Reading antibody mutations against an ApaG domain

The target is an ApaG domain from Martelella: MLFCARTRDIEVKVEPLFQTDLSRPQDNCYVWSCSVEVINHGDRRICIVARHWHAADEFGLVRDFGDSATVIGQPVLDPGQHFQYRSAGPLKTPSGVMFGHCLMQMEDGELLEIALPGCSLDSPYAGHRMN

The starting antibody Fv, numbered sequentially along each chain, is: VH: DVQLQESGPSLVKPSQTLSLTCSVTGDSITDDVWSWIRKFPGNRLEYMGFVFSDGIAVYNPSLKSRISITRDTSKNQYYLDLNSVTTEDTATYYCANHNTIYWGQGTLVTVSA VL: DIVLTQSPATLSVTPGNSVSLSCRASQSIENLLHWYQQKSHESPRLLIKYASNLASGIPSRFSGSGSGTDFTLSINSVETEDFGMYFCQQKRKPPYTFGGGTKLEIK

This is the structural model for those sequences.
Amino acid sequence: MLFCARTRDIEVKVEPLFQTDLSRPQDNCYVWSCSVEVINHGDRRICIVARHWHAADEFGLVRDFGDSATVIGQPVLDPGQHFQYRSAGPLKTPSGVMFGHCLMQMEDGELLEIALPGCSLDSPYAGHRMN
Amino acid sequence: DVQLQESGPSLVKPSQTLSLTCSVTGDSITDDVWSWIRKFPGNRLEYMGFVFSDGIAVYNPSLKSRISITRDTSKNQYYLDLNSVTTEDTATYYCANHNTIYWGQGTLVTVSA
Amino acid sequence: DIVLTQSPATLSVTPGNSVSLSCRASQSIENLLHWYQQKSHESPRLLIKYASNLASGIPSRFSGSGSGTDFTLSINSVETEDFGMYFCQQKRKPPYTFGGGTKLEIK
Repeated sequence: MLFCARTRDIEVKVEPLFQTDLSRPQDNCYVWSCSVEVINHGDRRICIVARHWHAADEFGLVRDFGDSATVIGQPVLDPGQHFQYRSAGPLKTPSGVMFGHCLMQMEDGELLEIALPGCSLDSPYAGHRMN
Repeated sequence: DVQLQESGPSLVKPSQTLSLTCSVTGDSITDDVWSWIRKFPGNRLEYMGFVFSDGIAVYNPSLKSRISITRDTSKNQYYLDLNSVTTEDTATYYCANHNTIYWGQGTLVTVSA
Repeated sequence: DIVLTQSPATLSVTPGNSVSLSCRASQSIENLLHWYQQKSHESPRLLIKYASNLASGIPSRFSGSGSGTDFTLSINSVETEDFGMYFCQQKRKPPYTFGGGTKLEIK
């Protein structure tokens, strides 16, 4: 499922994919891969200098997702350009929510957060709700 | 240009639900992430949670069983509901955007019998 | 939860002098530390983001430094309009906790 969010004129698209082959439900390990695309619809150059991604489990406990503590490469996006990257990480529960931000730097040195969309991570092992 | 304004009751009885509205003007709420923050007597600030434009919310775990943050994009408003309040929920409640550039004026809510 | 400890709790200063306010985190928060000013009967105002990045419209007499666990807000040549409460906040990991504040008051 594709999730989208927009901060000012910067769009972020996230496509989470459950990794059945890497997951071990018997060990409370539910692995997700996420494809992330950042699109500069604005009229100014930006640089993505950091990212901090998180996942909240079914109990509300938040952990870093993927390389959230690691500064990625610093792509420069001119107007109309986009950048795509992939990250992966486990959840301890069959479902959860992924969220976070990328840190953007403007040409004048100002820093601004670009929020990721809130993403529902519902594995095939997620419980069914009575409706 | 962007303005946020809290509205709701100033007095709530224990065990009731505290319900607040944040009205946003000068920007669409679909273009940002929106937060509730409160300040207790004694100058302690607490980040309560936030809501995305698609309605997904993330909450402070200390409040998770009692809190709901929602939005109505047609009214350009987002909301706080805090259930089962006690006198310890007496605070000034602020709405703010996720980057905390824009803040509402704050509204004092007193919980007393 | 990540605990932020601000010191001192109160700081008295004569206008024109310079001051430094401390914020210490219970674990590394990298540079994800913000500083706010709150005057009586006003909403908080963002001063410094990411430890050292001055927010738009904030006077250059304000500066921030530090990383990891130890952070400092400095005010060079305090003006009478600077008196009030100062809070630090971490945004490394939810819940995004605040420090207990430092009151800056006239000596």

All structures and binding effects here are computed predictions rather than measurements.

Do heavy-chain Ile56Gln and light-chain Arg92Tyr together help binding, hinder it, or neither?

Result: A large predicted hindrance, and the starting design stays. Ile56 in CDR-H2 rests against target Val97, Gly118 and Cys119. Arg92 in CDR-L3 lies against target His52, hydrogen-bonds through its backbone to His54 and forms a salt bridge with Asp64. The variant cannot be placed reliably on the target. Adding polarity to a hydrophobic contact or removing a charge pair could each be responsible.

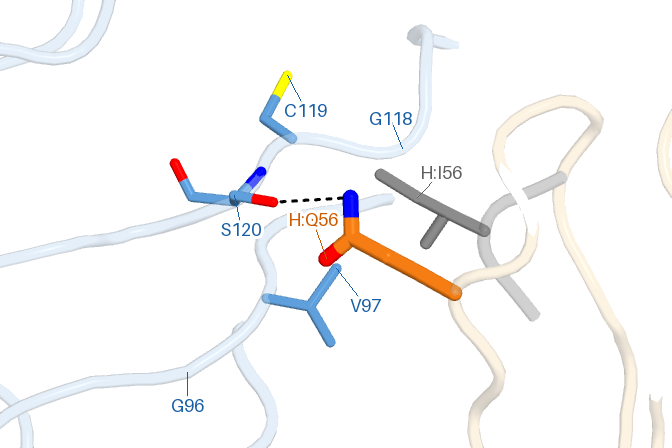
Heavy-chain Ile56Gln near target Val97, Gly118 and Cys119, with the old side chain gray, the new one orange and target residues blue. Dashes in these pictures mark polar contacts in a single prediction; the text counts only contacts that most of the models share.

What binding outcome would you expect from heavy-chain His98Arg and Ile101Asp with light-chain Glu30Asp and Asn53Gln?

Result: Likely comparable to the starting design, which is kept. Arg98 turns a glancing CDR-H3 contact with target Glu113 into a salt bridge, and Gln53 shifts a hydrogen bond from the backbone of target Gly109 to that of Leu111. However, light-chain Lys49 loses its bonds to target Glu110 and Leu111, so gains and losses may cancel. Positions 30 and 101 make little or no contact either way.

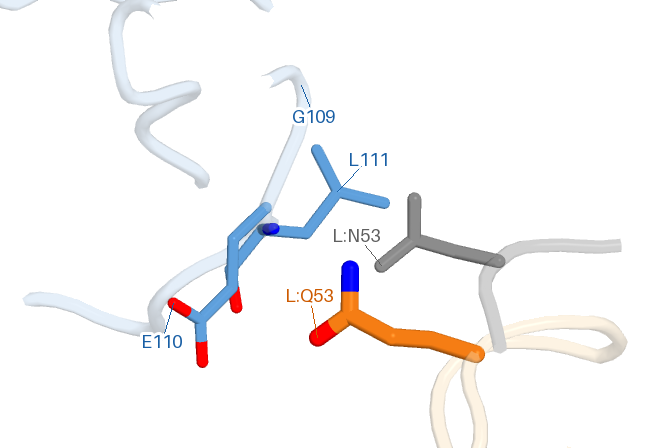
Light-chain Asn53Gln beside target Gly109, Glu110 and Leu111.

What do heavy-chain Phe52Leu and light-chain Lys93Arg do to the interaction?

Result: They are predicted to loosen it, and both are dropped. In CDR-H2, Phe52 covers target Phe99, Pro117 and Gly118, while the smaller leucine misses Pro117. Arg93 sits more closely against target His54 than lysine does. Lost hydrophobic coverage could explain the decline, but neither mutation is tested alone.

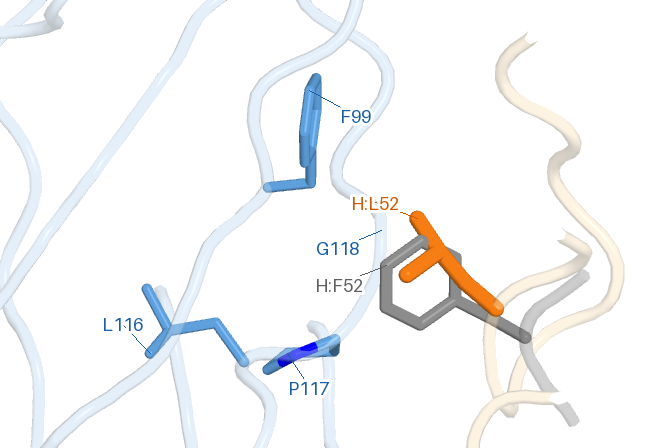
Heavy-chain Phe52Leu near target Phe99, Pro117 and Gly118.

What is your verdict on heavy-chain Phe50Tyr?

Result: A major hindrance in the prediction, so phenylalanine stays. Phe50 in CDR-H2 packs against target Phe99, and with tyrosine no dependable complex emerges. The only addition is a hydroxyl, which suggests that this spot lacks the room or the hydrogen-bond partner for one.

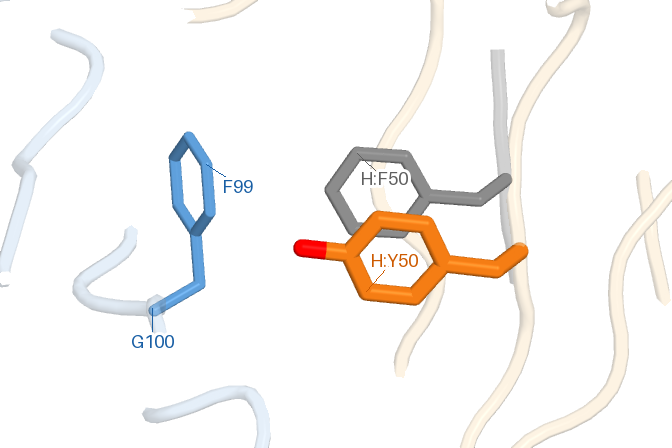
Heavy-chain Phe50Tyr beside target Phe99 and Gly100.

How should heavy-chain Asp54Tyr with light-chain Tyr96Phe compare with the best design so far?

Result: Binding is likely to be greatly impaired, and neither is kept. Asp54 only grazes target Phe3 and Gly118, and Tyr96 only grazes target Phe99, yet the variant has no trustworthy binding position. Such light contacts do not explain so large a loss.

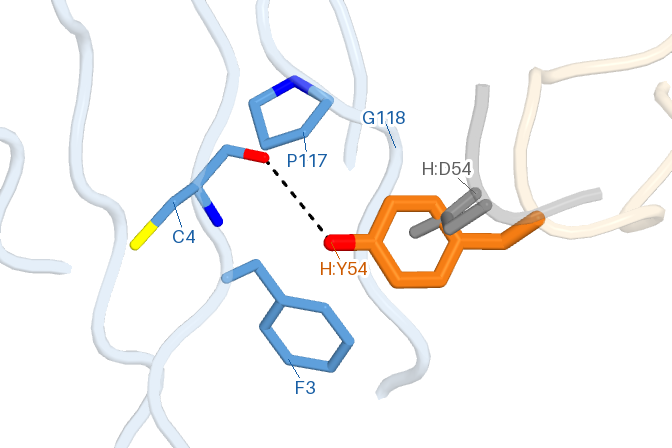
Heavy-chain Asp54Tyr near target Phe3, Pro117 and Gly118.

What happens to the interaction with heavy-chain Ile29Asp?

Result: It tightens in the model, making this the best design so far. Neither side chain at this CDR-H1 position touches the target steadily, and the salt bridge from light-chain Lys49 to target Glu110 disappears. The contacts leave the gain unexplained, though an effect on loop shape or overall charge is possible.

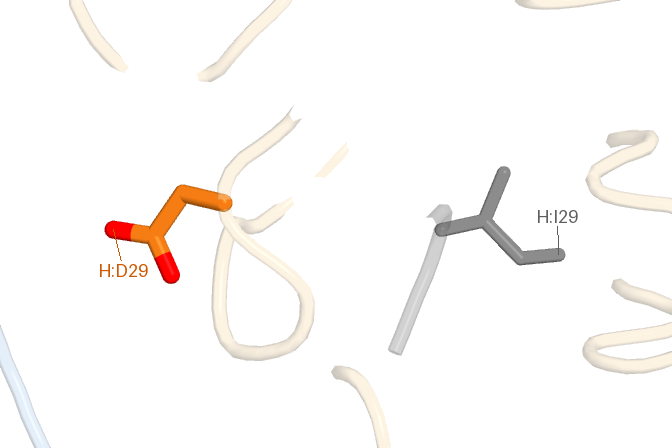
Heavy-chain Ile29Asp in an overlay of the two binders, with no target residue near enough to draw.

Is light-chain Asn53Gln by itself a help, a hindrance, or neither?

Result: Neither, really, by the prediction, so it is set aside. In the current design, Asn53 in CDR-L2 only brushes target Gly109 and Leu111. The longer glutamine hydrogen-bonds to both backbones and lies against target Glu110 and Leu111, while the light-chain Lys49 salt bridge returns. Extra contacts evidently need not improve a design.

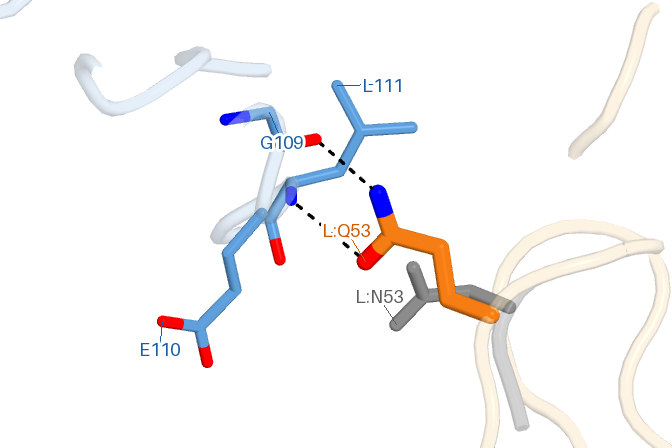
Light-chain Asn53Gln alongside target Gly109, Glu110 and Leu111.

What would you forecast for heavy-chain Asp31Gln, Phe52Ala and His98Asn with light-chain Leu32Ser?

Result: Binding is likely impaired, and all four are discarded. Gln31 gains hydrogen bonds to the backbone of target Arg6, but the other three side chains shrink. Ala52 leaves target Phe99, Asn98 gives up a hydrogen bond to target Glu113, and Ser32 hardly reaches target His52, which leucine packs against. Together these losses probably outweigh the new bonds.

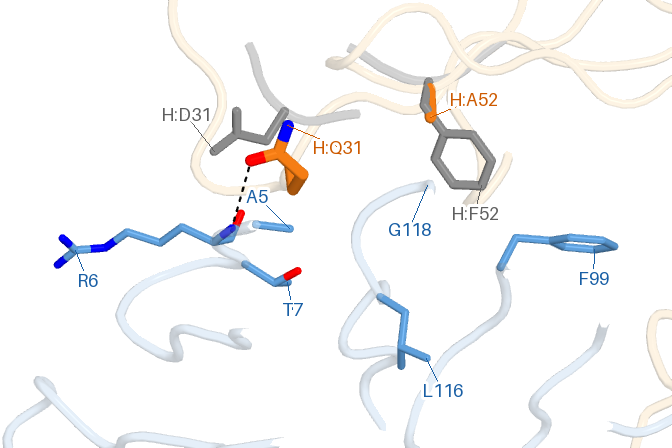
Heavy-chain Asp31Gln and Phe52Ala, with target Ala5, Arg6, Phe99 and Gly118.

How does the interaction respond to light-chain Asn53Gln paired with Lys93Ile?

Result: It is predicted to tighten, and both mutations join the best design so far. Gln53 makes the same backbone bonds as before. In CDR-L3, Lys93 merely skims target His54 and Val62, whereas isoleucine settles against both and against Arg63. Since Asn53Gln alone changes little, Ile93 probably supplies the gain, its branched hydrophobic side chain suiting this strand surface.

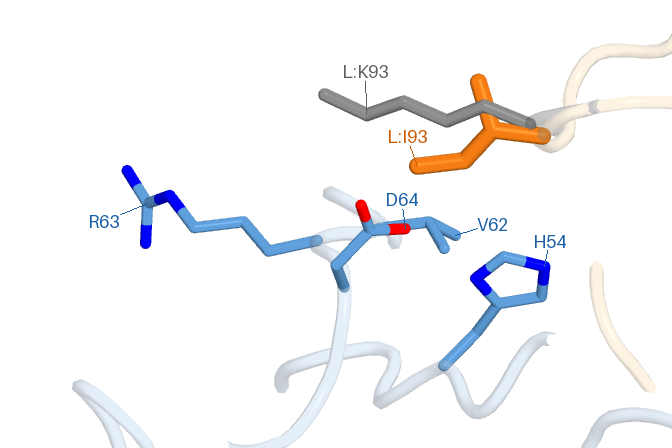
Light-chain Lys93Ile near target His54, Val62 and Arg63.

Would you call light-chain Tyr50Asp helpful, harmful, or neutral?

Result: Harmful, according to the model, so tyrosine remains. Its ring in CDR-L2 lies on target Leu103 and Leu111, while aspartate makes no lasting contact. Bonds to target Gly109, Glu110 and Glu113 from other binder residues also vanish. A short acidic side chain probably cannot cover the leucines, and the nearby glutamates may repel it.

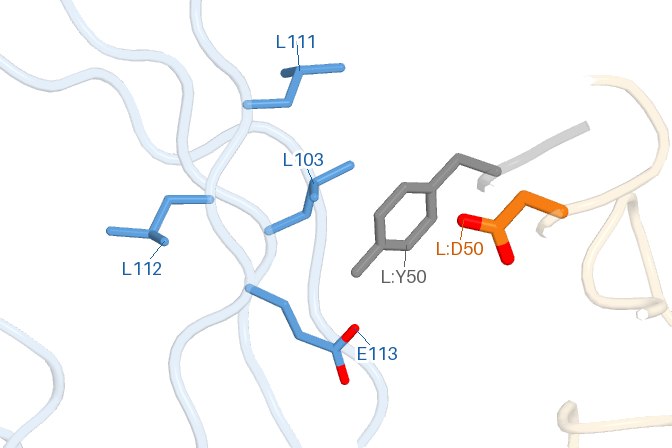
Light-chain Tyr50Asp near target Leu103, Leu111 and Glu113.

What do you expect of heavy-chain Asp54Leu with light-chain Lys91Thr, Arg92Gln and Ile93Tyr?

Result: Binding is likely to be severely impaired, and none is retained. No reliable complex is modelled. The mutations remove the charge that pairs Arg92 with target Asp64, put a bulky ring where Ile93 fits, and replace two lightly contacting residues. Both variants altering Arg92 fare very poorly, as do both altering Asp54, but neither position is isolated.

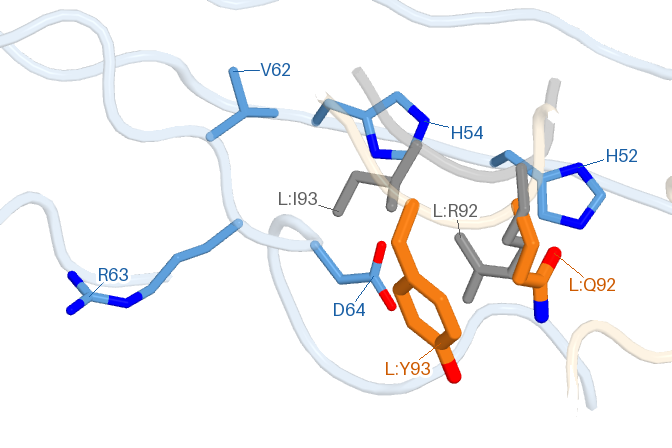
Light-chain Arg92Gln and Ile93Tyr, overlaid on the earlier design's pose, with target His52, His54, Val62 and Asp64.

What effect do heavy-chain Phe52Leu and light-chain Ile93Val have on the interaction?

Result: Nothing notable is predicted; the interaction holds and the best design so far is unchanged. Leu52 keeps target Gly118 but loses Phe99, and Val93 gives up isoleucine's close packing. Meanwhile target Glu113 trades its hydrogen bond with heavy-chain His98 for contacts with light-chain Tyr50 and Lys91, which may compensate. Leucine at 52 is therefore not always costly.

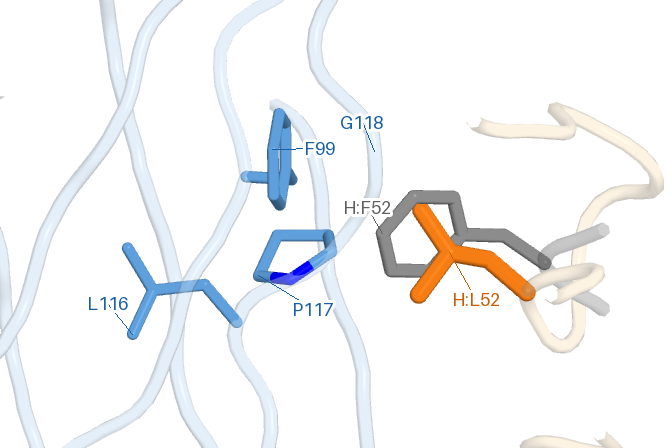
Heavy-chain Phe52Leu with target Phe99, Leu116 and Gly118.

Do heavy-chain Phe52Met and Val58Ile with light-chain Glu30Asp and Asn31Ile help, hinder, or do neither?

Result: A predicted help, and all four are carried forward. Met52 preserves the contacts with target Phe99 and Gly118, and Ile58, like valine, meets target Phe99. In CDR-L1, Asp30 loses glutamate's hydrogen bond to target His52, and Ile31, like asparagine, only grazes target Leu103 and Leu111. Flexible methionine and the larger Ile58 may fit better around Phe99, but no single mutation can be credited.

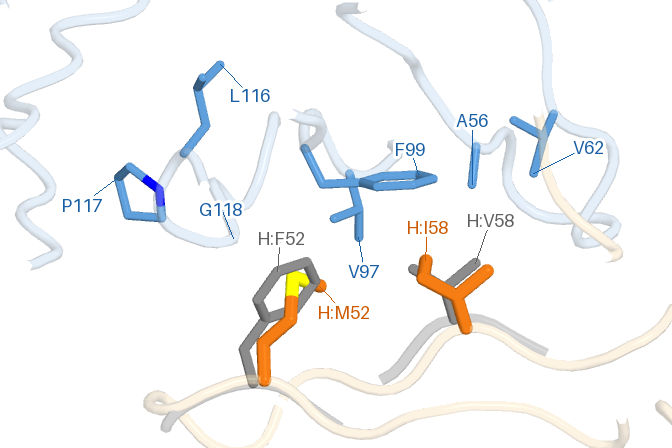
Heavy-chain Phe52Met and Val58Ile around target Val97, Phe99 and Gly118.

How would you expect heavy-chain Asp29Glu and Met52Gln with light-chain Tyr50Thr and Lys91Leu to fare?

Result: Binding is likely to be much impaired, so none is adopted. By now Asp29 forms a salt bridge with target Arg8, which glutamate loses. Polar Gln52 only skims target Phe99 and Gly118. Thr50 gives up the ring's packing and its hydrogen bond to target Glu113, and Leu91 loses lysine's faint contacts. Weakening several patches at once plausibly explains the size of the drop.

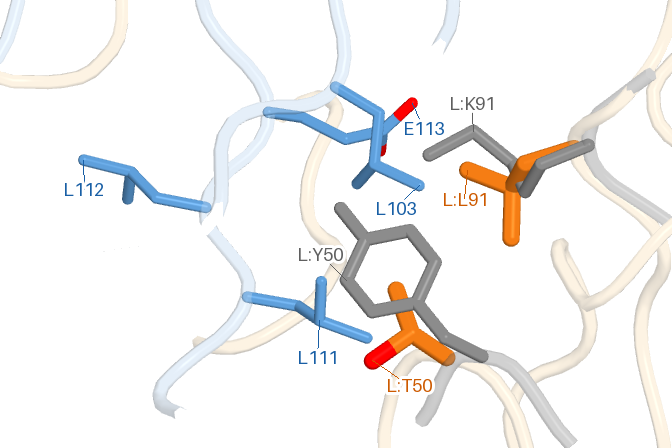
Light-chain Tyr50Thr and Lys91Leu near target Leu103, Leu111 and Glu113.

The best design overall carries heavy-chain Ile29Asp, Phe52Met and Val58Ile with light-chain Glu30Asp, Asn31Ile, Asn53Gln and Lys93Ile. It has a confidently modelled interface and is predicted to bind far better than the start.

Its sequence is: VH: DVQLQESGPSLVKPSQTLSLTCSVTGDSDTDDVWSWIRKFPGNRLEYMGFVMSDGIAIYNPSLKSRISITRDTSKNQYYLDLNSVTTEDTATYYCANHNTIYWGQGTLVTVSA VL: DIVLTQSPATLSVTPGNSVSLSCRASQSIDILLHWYQQKSHESPRLLIKYASQLASGIPSRFSGSGSGTDFTLSINSVETEDFGMYFCQQKRIPPYTFGGGTKLEIK

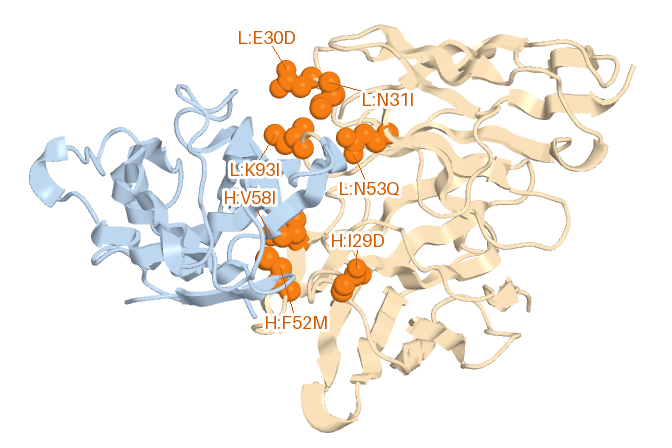
The whole final complex, with the target pale blue, the binder pale orange and side chains that differ from the start as orange spheres.

The predictions favor hydrophobic cover over target Val97, Phe99 and Gly118, supplied by heavy-chain Phe50, Met52, Ile56 and Ile58. They also favor the ring of light-chain Tyr50 on target Leu103 and Leu111, and a branched hydrophobic residue at light-chain 93 beside target His54 and Val62. Around these patches, the preferred design pairs light-chain Arg92 with target Asp64, light-chain Lys49 with target Glu110, and heavy-chain Asp29 with target Arg8.

The clearest things to avoid are tyrosine at heavy-chain 50 and aspartate at light-chain 50. On the weaker evidence of combined mutations, the predictions also discourage tiny or polar residues at heavy-chain 52, glutamine at heavy-chain 56, large uncharged replacements for heavy-chain Asp54, and loss of light-chain Arg92.